Minibinder design review: an Alphaproteobacteria transposase

The target is a transposase from Alphaproteobacteria.

Target sequence: MADFVSRYRQLSHMIVQEKNRREKASGQTKDWVEESLNFLLDQRQTVVDAMTACLKADADLGRKAEVLMSLKGIGLRTACFILADLPELGHMDKGKIAKLVGVAPLNRDSGLMRGKRMIAGGRRHLRDALYVAALPAIRFDPDMKAFFQRLKQKGKPSKVALVAVMRKMIIILNARIRDANATVLDT

Starting binder sequence: DDDDDDEDERALLKILVKMMKSDEEFQLMLEFFRFYGGDSGSPDESEYLSSFVKELSKLWRERKR

Co-folded model of the target and the binder:
């Protein structure tokens, strides 16, 4: 799963670059860029299909994905990204969860954070996926909406309130995965 | 009420735009929203996310002015 998600992200970078080249290109060069872009789009779709097949071939991953998708704002592709970037889900304590969501990508390299910087790089993609998932959650999930609004009423900035929602979503998902794992062990 | 929700959502999208350091980084974020708009579990969520692509593009153009 992690290799497929990494490849998906690589292809998305290439697609954006070719889209930018297409807007600036003309004549025959534009035709060549269109051809490359279409190939990259097809390759990315193949990777998405492989991610889906991976969930179907692995009953444990498939069950975890269904649990993730039970929360509004999380679709199949988002579930795959979370499973790839957060394999420890179901086994995390609240301190680790708070660190994941509350730590923005650092803009400064301290040297002492080399190993943590590598983890933070993978965590940045997870944080972005959760940020995007939290936007529909605060609109369509009554519990997340109420929680967000309570923080706003206490005078919290919108970003602080959304980060708190992201943390709450991970806490819920961690507990649901843990409970789902316990059920499998009992059977 | 819906107007308060729209103001909060616009503020959150402005923060996303301010975090983007380049056109490429912004376009990657838009690709992310387009794919999540196609991946969400309901038509309402999909339409909601798709509306963010248009708003993000507007905010990005305003920032570049």
């Amino acid at each position: 799963m992690a290799d497929f998600v990494s490849r998906y992200r690589q292809l998305s970078h290439m697609i954006v670059q070719e889209k930018n080249r297409r807007e600036k290109a003309s004549g025959q060069t534009k035709d060549w860029v269109e051809e490359s872009l279409n190939f990259l789009l097809d390759q990315r779709q193949t990777v998405v299909d492989a991610m889906t097949a991976c969930l179907k071939a692995d009953a444990d991953l498939g069950r975890k994905a269904e649990v993730l998708m039970s929360l509004k704002g999380i679709g199949l592709r988002t579930a795959c990204f979370i499973l790839a970037d957060l394999p420890e889900l179901g086994h995390m304590d609240k301190g680790k969860i708070a660190k994941l969501v509350g730590v923005a990508p650092l803009n400064r390299d301290s040297g002492l954070m080399r190993g943590k910087r590598m983890i933070a790089g993978g965590r940045r993609h997870l944080r972005d996926a959760l940020y995007v998932a939290a936007l529909p959650a605060i609109r369509f999930d009554p519990d997340m909406k109420a929680f967000f609004q309570r923080l706003k009423q206490k005078g919290k900035p919108s970003k602080v309130a959304l980060v708190a929602v992201m943390r709450k979503m991970i806490i819920i998902l961690n507990a649901r995965i843990r409970d789902a794992n316990a059920t499998v062990l009992d059977t | 009420d819906d107007d308060d929700d729209d103001e909060d959502e616009r503020a959150l999208l402005k923060i996303l735009v301010k975090m983007m350091k380049s056109d490429e980084e912004f376009q990657l974020m838009l690709e992310f929203f387009r794919f999540y708009g196609g991946d969400s579990g309901s038509p309402d969520e999909s339409e909601y996310l798709s509306s963010f692509v248009k708003e993000l593009s507007k905010l990005w153009r305003e920032r570049k002015r």

All structures and outcomes here are predictions, with no measurements behind them.

Design 1 mutates the binder from D to N at position 5, E to N at 24, Y to F at 48 and F to V at 52. The modelled interface improves, making this the baseline. F48 keeps the tyrosine's contacts with target P136, R139 and F140 and adds L135, which the smaller V52 releases. N5 gives up a salt bridge to target K145, and N24 shifts its hydrogen bond from target Q17 to N20. No single mutation can take the credit.

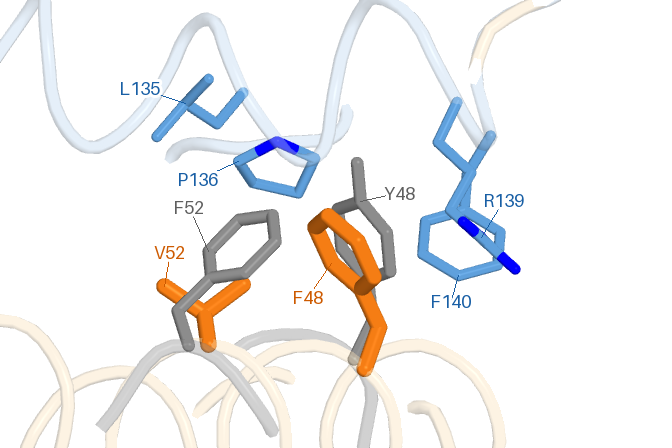
Y to F at 48 and F to V at 52 near target L135 and P136, with old side chains gray, new ones orange and target residues blue. Here and below, any dashes link polar atoms that lie close in one sampled model; the text follows the consensus of the predictions, so the two can differ.

Design 2 tries E to D at position 9, L to A at 16 and L to W at 28, and the modelled interface deteriorates. D9 still pairs with target R139 and A16 still meets target Y131, but W28 loses target V16. Binder D8 also separates from target K152 and S158, suggesting that the first helix sits differently.

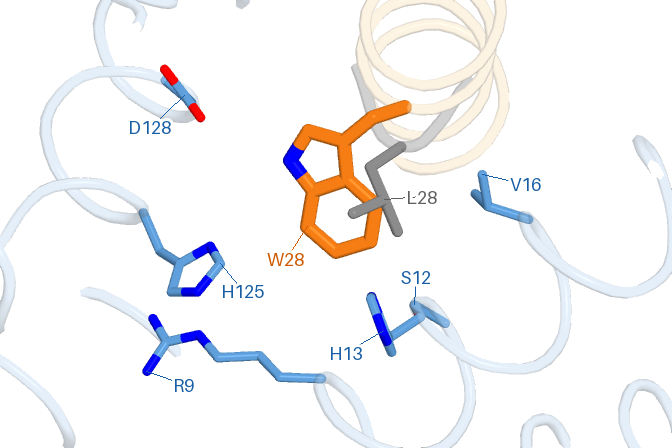
L to W at 28 beside target S12, H13 and V16.

Design 3 combines M to Q at position 19, D to E at 23, N to Y at 24 and F to L at 32. The modelled interface improves, and all four are kept. In the second helix, Y24 trades the bond to target N20 for one to H13 and lies against V16 and Q17, a mixed surface that plausibly suits a ring with a hydroxyl. L32 moves from target F81 to D128, while Q19 leaves target L106.

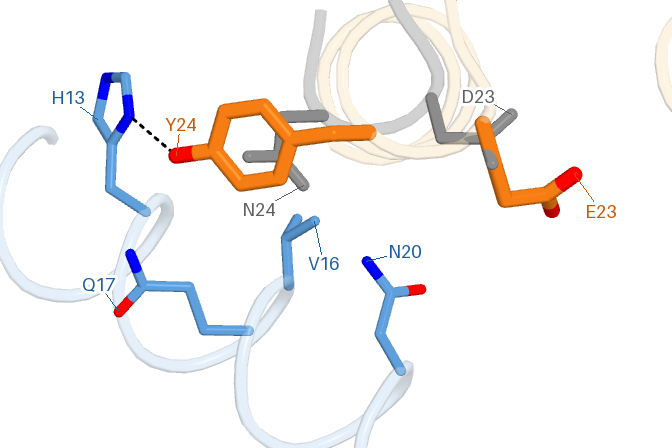
N to Y at 24 and D to E at 23 near target H13, V16, Q17 and N20.

Design 4 brings L to Y at position 28, L to I at 32, F to W at 33 and F to Y at 48. The modelled interface is essentially unchanged, so the baseline stays. The larger Y28 and W33 add target S12 and Y131 respectively, but I32 only grazes the target, so gains and losses may cancel.

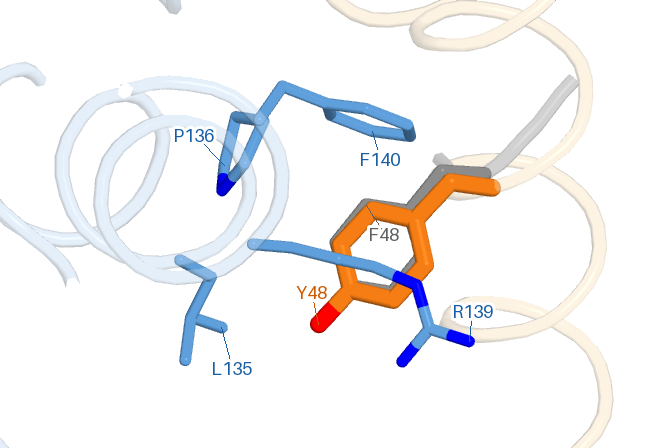
F to Y at 48 against target L135, P136, R139 and F140.

With E to D at position 31, Y to N at 36 and D to E at 44, design 5 improves the modelled interface and becomes the baseline. Where Y36 lay against target T78, F81, A129 and V132, N36 hydrogen-bonds to T78 and the backbone of G73 and G75. A small amide seems well matched to this glycine loop, although it is not tested alone. D31 keeps a salt bridge to target R44 but loses K19.

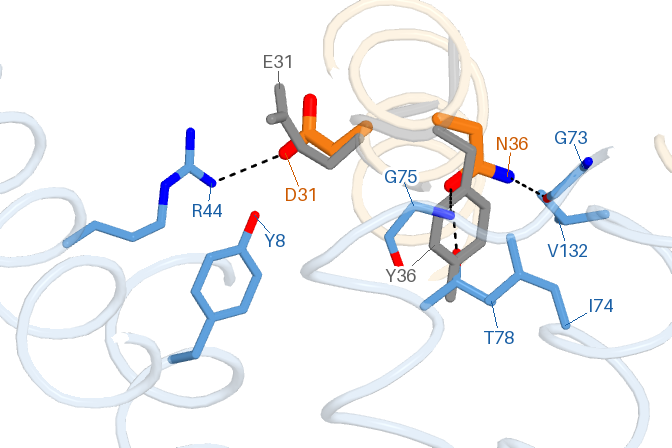
Y to N at 36 and E to D at 31 near target R44, G73, G75 and T78, with the old binder superposed on the new pose.

Design 6 makes D to P at position 2, Q to A at 19 and F to Y at 48. The modelled interface holds level, and none is kept. P2 forfeits a salt bridge to target K145 and Y48 loses target L135, while binder M29 and L32 gain contact with target D128.

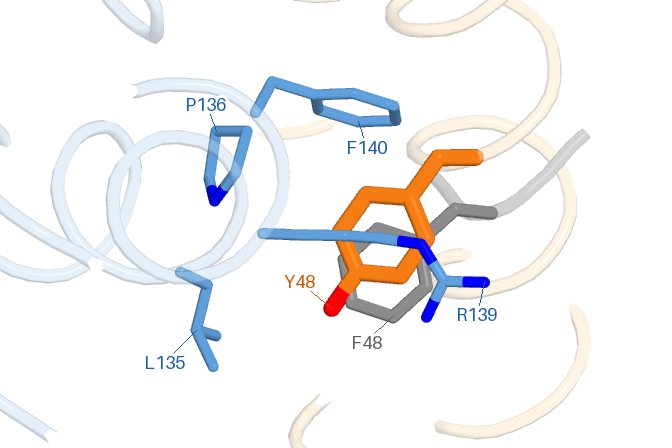
F to Y at 48 beside target L135, P136, R139 and F140.

In design 7, L to M at position 32, F to E at 35 and D to N at 39 leave the modelled interface much the same, and the baseline stands. M32 covers a similar patch to the leucine. E35 gains a salt bridge to target R77, perhaps offset by N39 losing the hydrogen bond to the backbone of target L76.

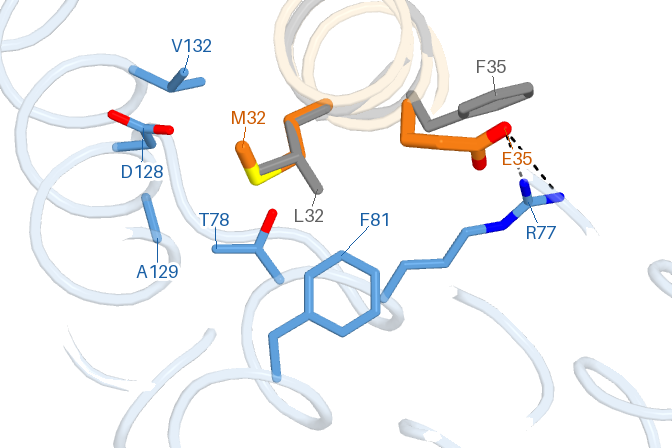
L to M at 32 and F to E at 35 near target R77, F81 and V132.

Design 8 carries L to F at position 12, L to A at 32 and F to L at 33. The modelled interface deteriorates sharply. In the first helix, L12 sat among target Y131, L135, F148, S158 and L162, whereas F12 retains only L135 and L162. A32 abandons target R77, F81 and A129, and L33 loses target L135. Thinner hydrophobic packing on two helices at once is the likely cost.

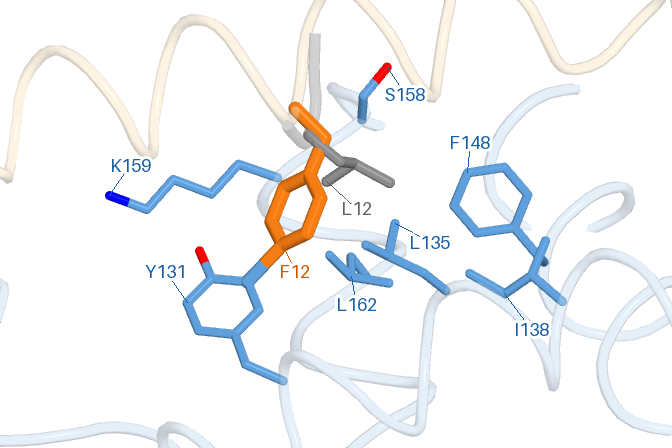
L to F at 12 near target Y131, L135, F148 and L162.

Design 9 repeats L to F at position 12, now with F to V at 33, E to L at 45 and L to F at 49. The modelled interface deteriorates. This time F12 keeps all the leucine's partners and adds target I138, so the ring can fit. The trouble may instead be V33 losing target L135, or L45 losing the glutamate's hydrogen bond to the backbone of target G73.

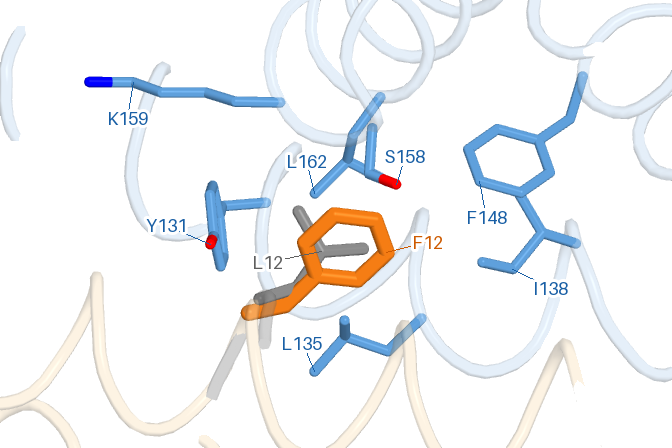
L to F at 12 near target Y131, L135, I138 and F148.

Design 10 introduces K to E at position 21, E to R at 25 and F to Y at 26. The modelled interface improves, and all three join the baseline. In the binder's loop, E21 turns a like-charge encounter with target R124 into a salt bridge. R25 pairs with target D128 instead of R124, though it puts its own positive charge near that arginine. Y26 makes no lasting contact, so the rearranged charges are the likelier explanation.

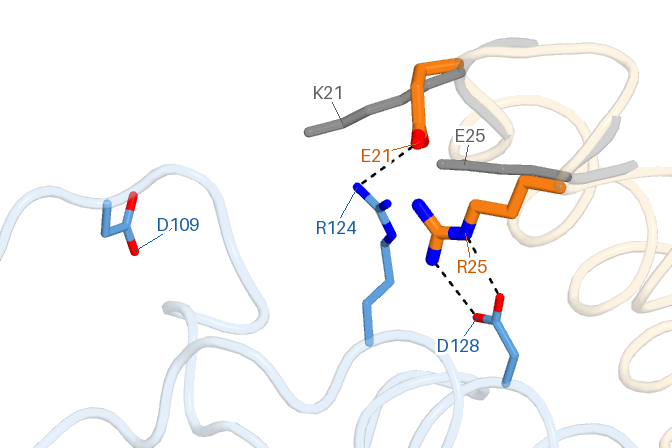
E to R at 25 and K to E at 21 near target R124 and D128.

Design 11 follows with R to Q at position 25 and F to S at 35. The modelled interface improves, and both carry forward. Neutral Q25 hydrogen-bonds to target D128, probably relieving repulsion from neighbouring R124. S35 still touches target R77, so that contact needs no ring.

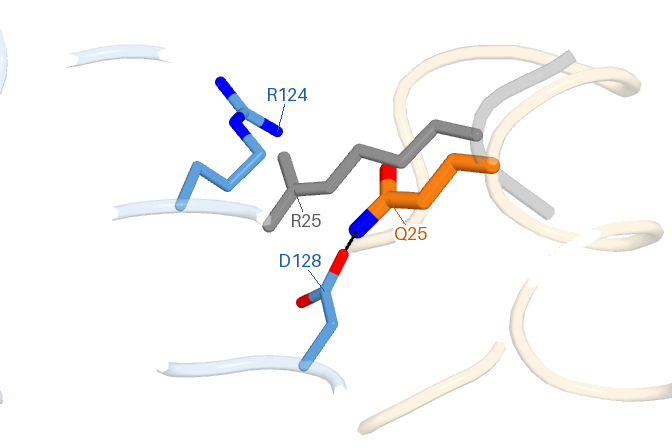
R to Q at 25 beside target R124 and D128.

Under design 12, A to E at position 11 and Q to K at 27, the modelled interface deteriorates. E11 gains a hydrogen bond to target S158, and K27 adds bonds to target N20 and E23. However, binder E23 now lies near the like-charged target E23, and binder E21 loses its salt bridge to target R124. These indirect costs may outweigh the new bonds.

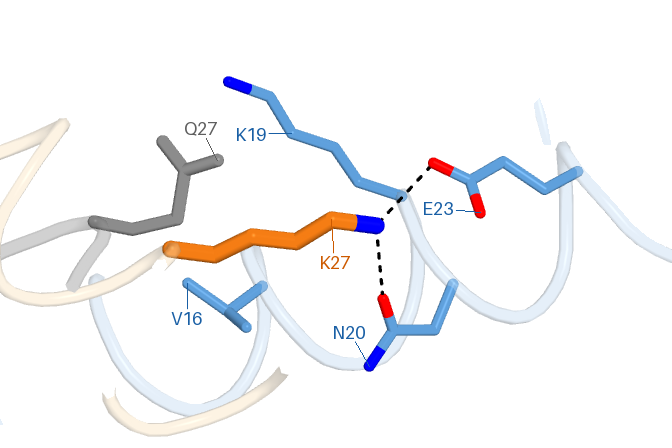
Q to K at 27 near target V16, N20 and E23.

Design 13 tests E to D at position 9, L to V at 16 and K to E at 54, and the modelled interface deteriorates. D9 keeps target R139, V16 adds target L135, and E54 stays clear of the target. Yet binder N5 loses its bond to the backbone of target I138, and binder D8 loses target K152. As in design 2, shortening residues 9 and 16 together may unsettle the first helix.

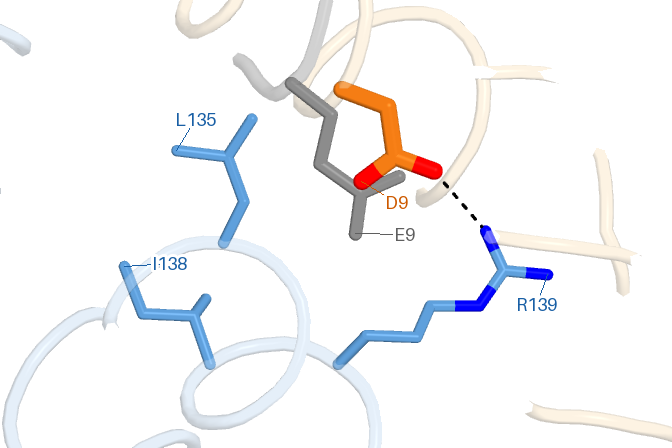
E to D at 9 near target L135, I138 and R139.

Design 14 pairs D to I at position 8 with K to E at 54. The modelled interface shows no clear change, and neither is kept. I8 retains target F148 but drops the bonds to K152 and S158. Losing the K152 salt bridge is therefore unlikely to explain designs 2 and 13 by itself.

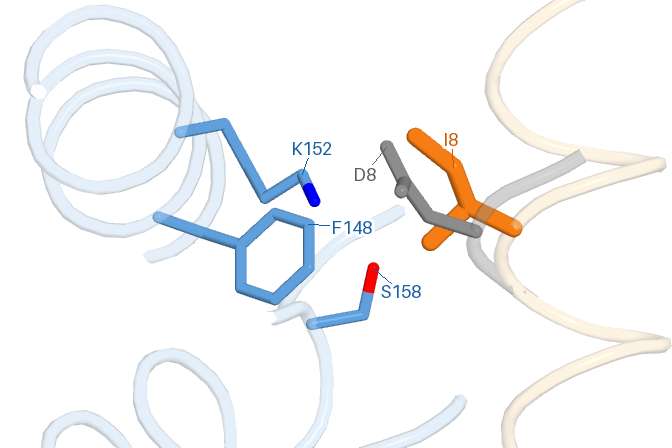
D to I at 8 beside target F148, K152 and S158.

Design 15 has D to A at position 1, L to A at 28, L to I at 32 and E to K at 45. The modelled interface deteriorates. A28 no longer reaches target Y8 and R9, I32 loses target R77 and T78, and K45 gives up the bond to target G73. Any of these losses could contribute.

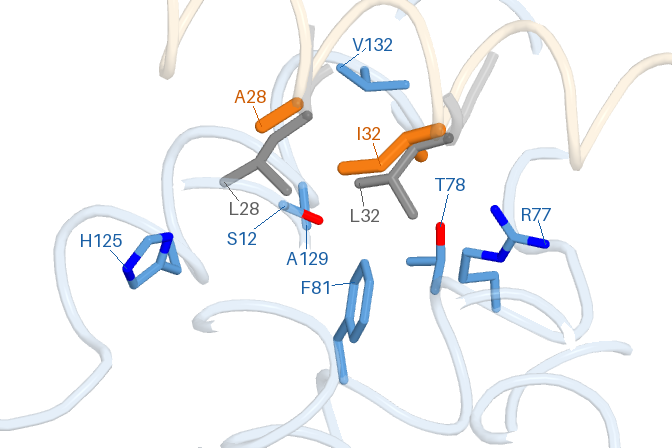
L to I at 32 and L to A at 28 near target S12, R77, T78 and F81.

In design 16, with D to F at position 4 and L to S at 12, the modelled interface deteriorates. Position 4 has little contact either way. S12 preserves the backbone hydrogen bond with target Y131 but none of the packing against L135, F148, S158, K159 and L162. Serine is probably too small and polar for this pocket.

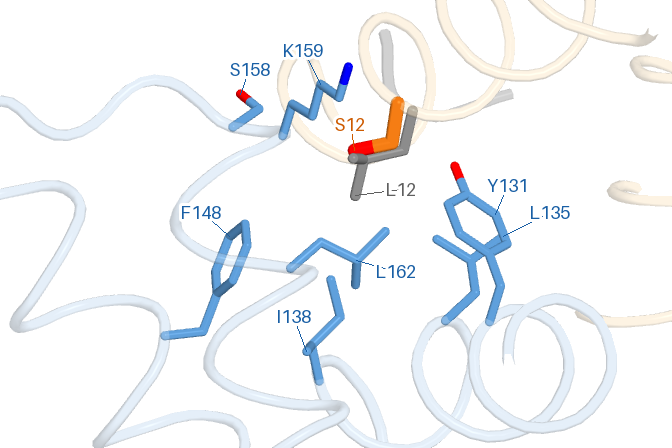
L to S at 12 near target Y131, L135, F148 and L162.

The best overall is design 11, which accumulates the mutations of designs 1, 3, 5, 10 and 11. Its modelled interface improves greatly on the start and is predicted with confidence.

Final binder sequence: DDDDNDEDERALLKILVKQMESEYQYQLMLDLFRSNGGDSGSPEESEFLSSVVKELSKLWRERKR

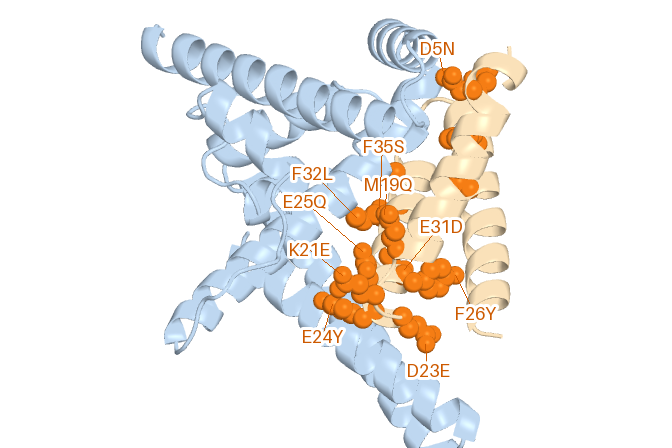
The final complex, with the target pale blue, the binder pale orange and side chains that differ from the start as orange spheres.

The predictions favor hydrophobic coverage of the target surface around Y131, V132, L135 and P136, supplied by binder L12, L16, L32, F33, F48 and L49, with L28 against target Y8 and R9. Positions 12, 28, 32 and 33 appear to need substantial, largely nonpolar side chains. Around them, the favored polar groups are a small amide at 36 and a glutamate at 45 for the target's glycine loop, tyrosine at 24 beside target H13, and a neutral hydrogen-bond donor at 25 for target D128. Acids at 6 and 9 meet target R139, one at 21 meets R124, and one at 31 meets R44.

The predictions disfavor designs that shrink binder residues 12, 28 or 33, cut 32 to alanine, shorten 9 and 16 together, or replace E45. Like charges near target R124 and E23 also seem best avoided. Because every design changes several residues, these preferences remain inferences about individual positions.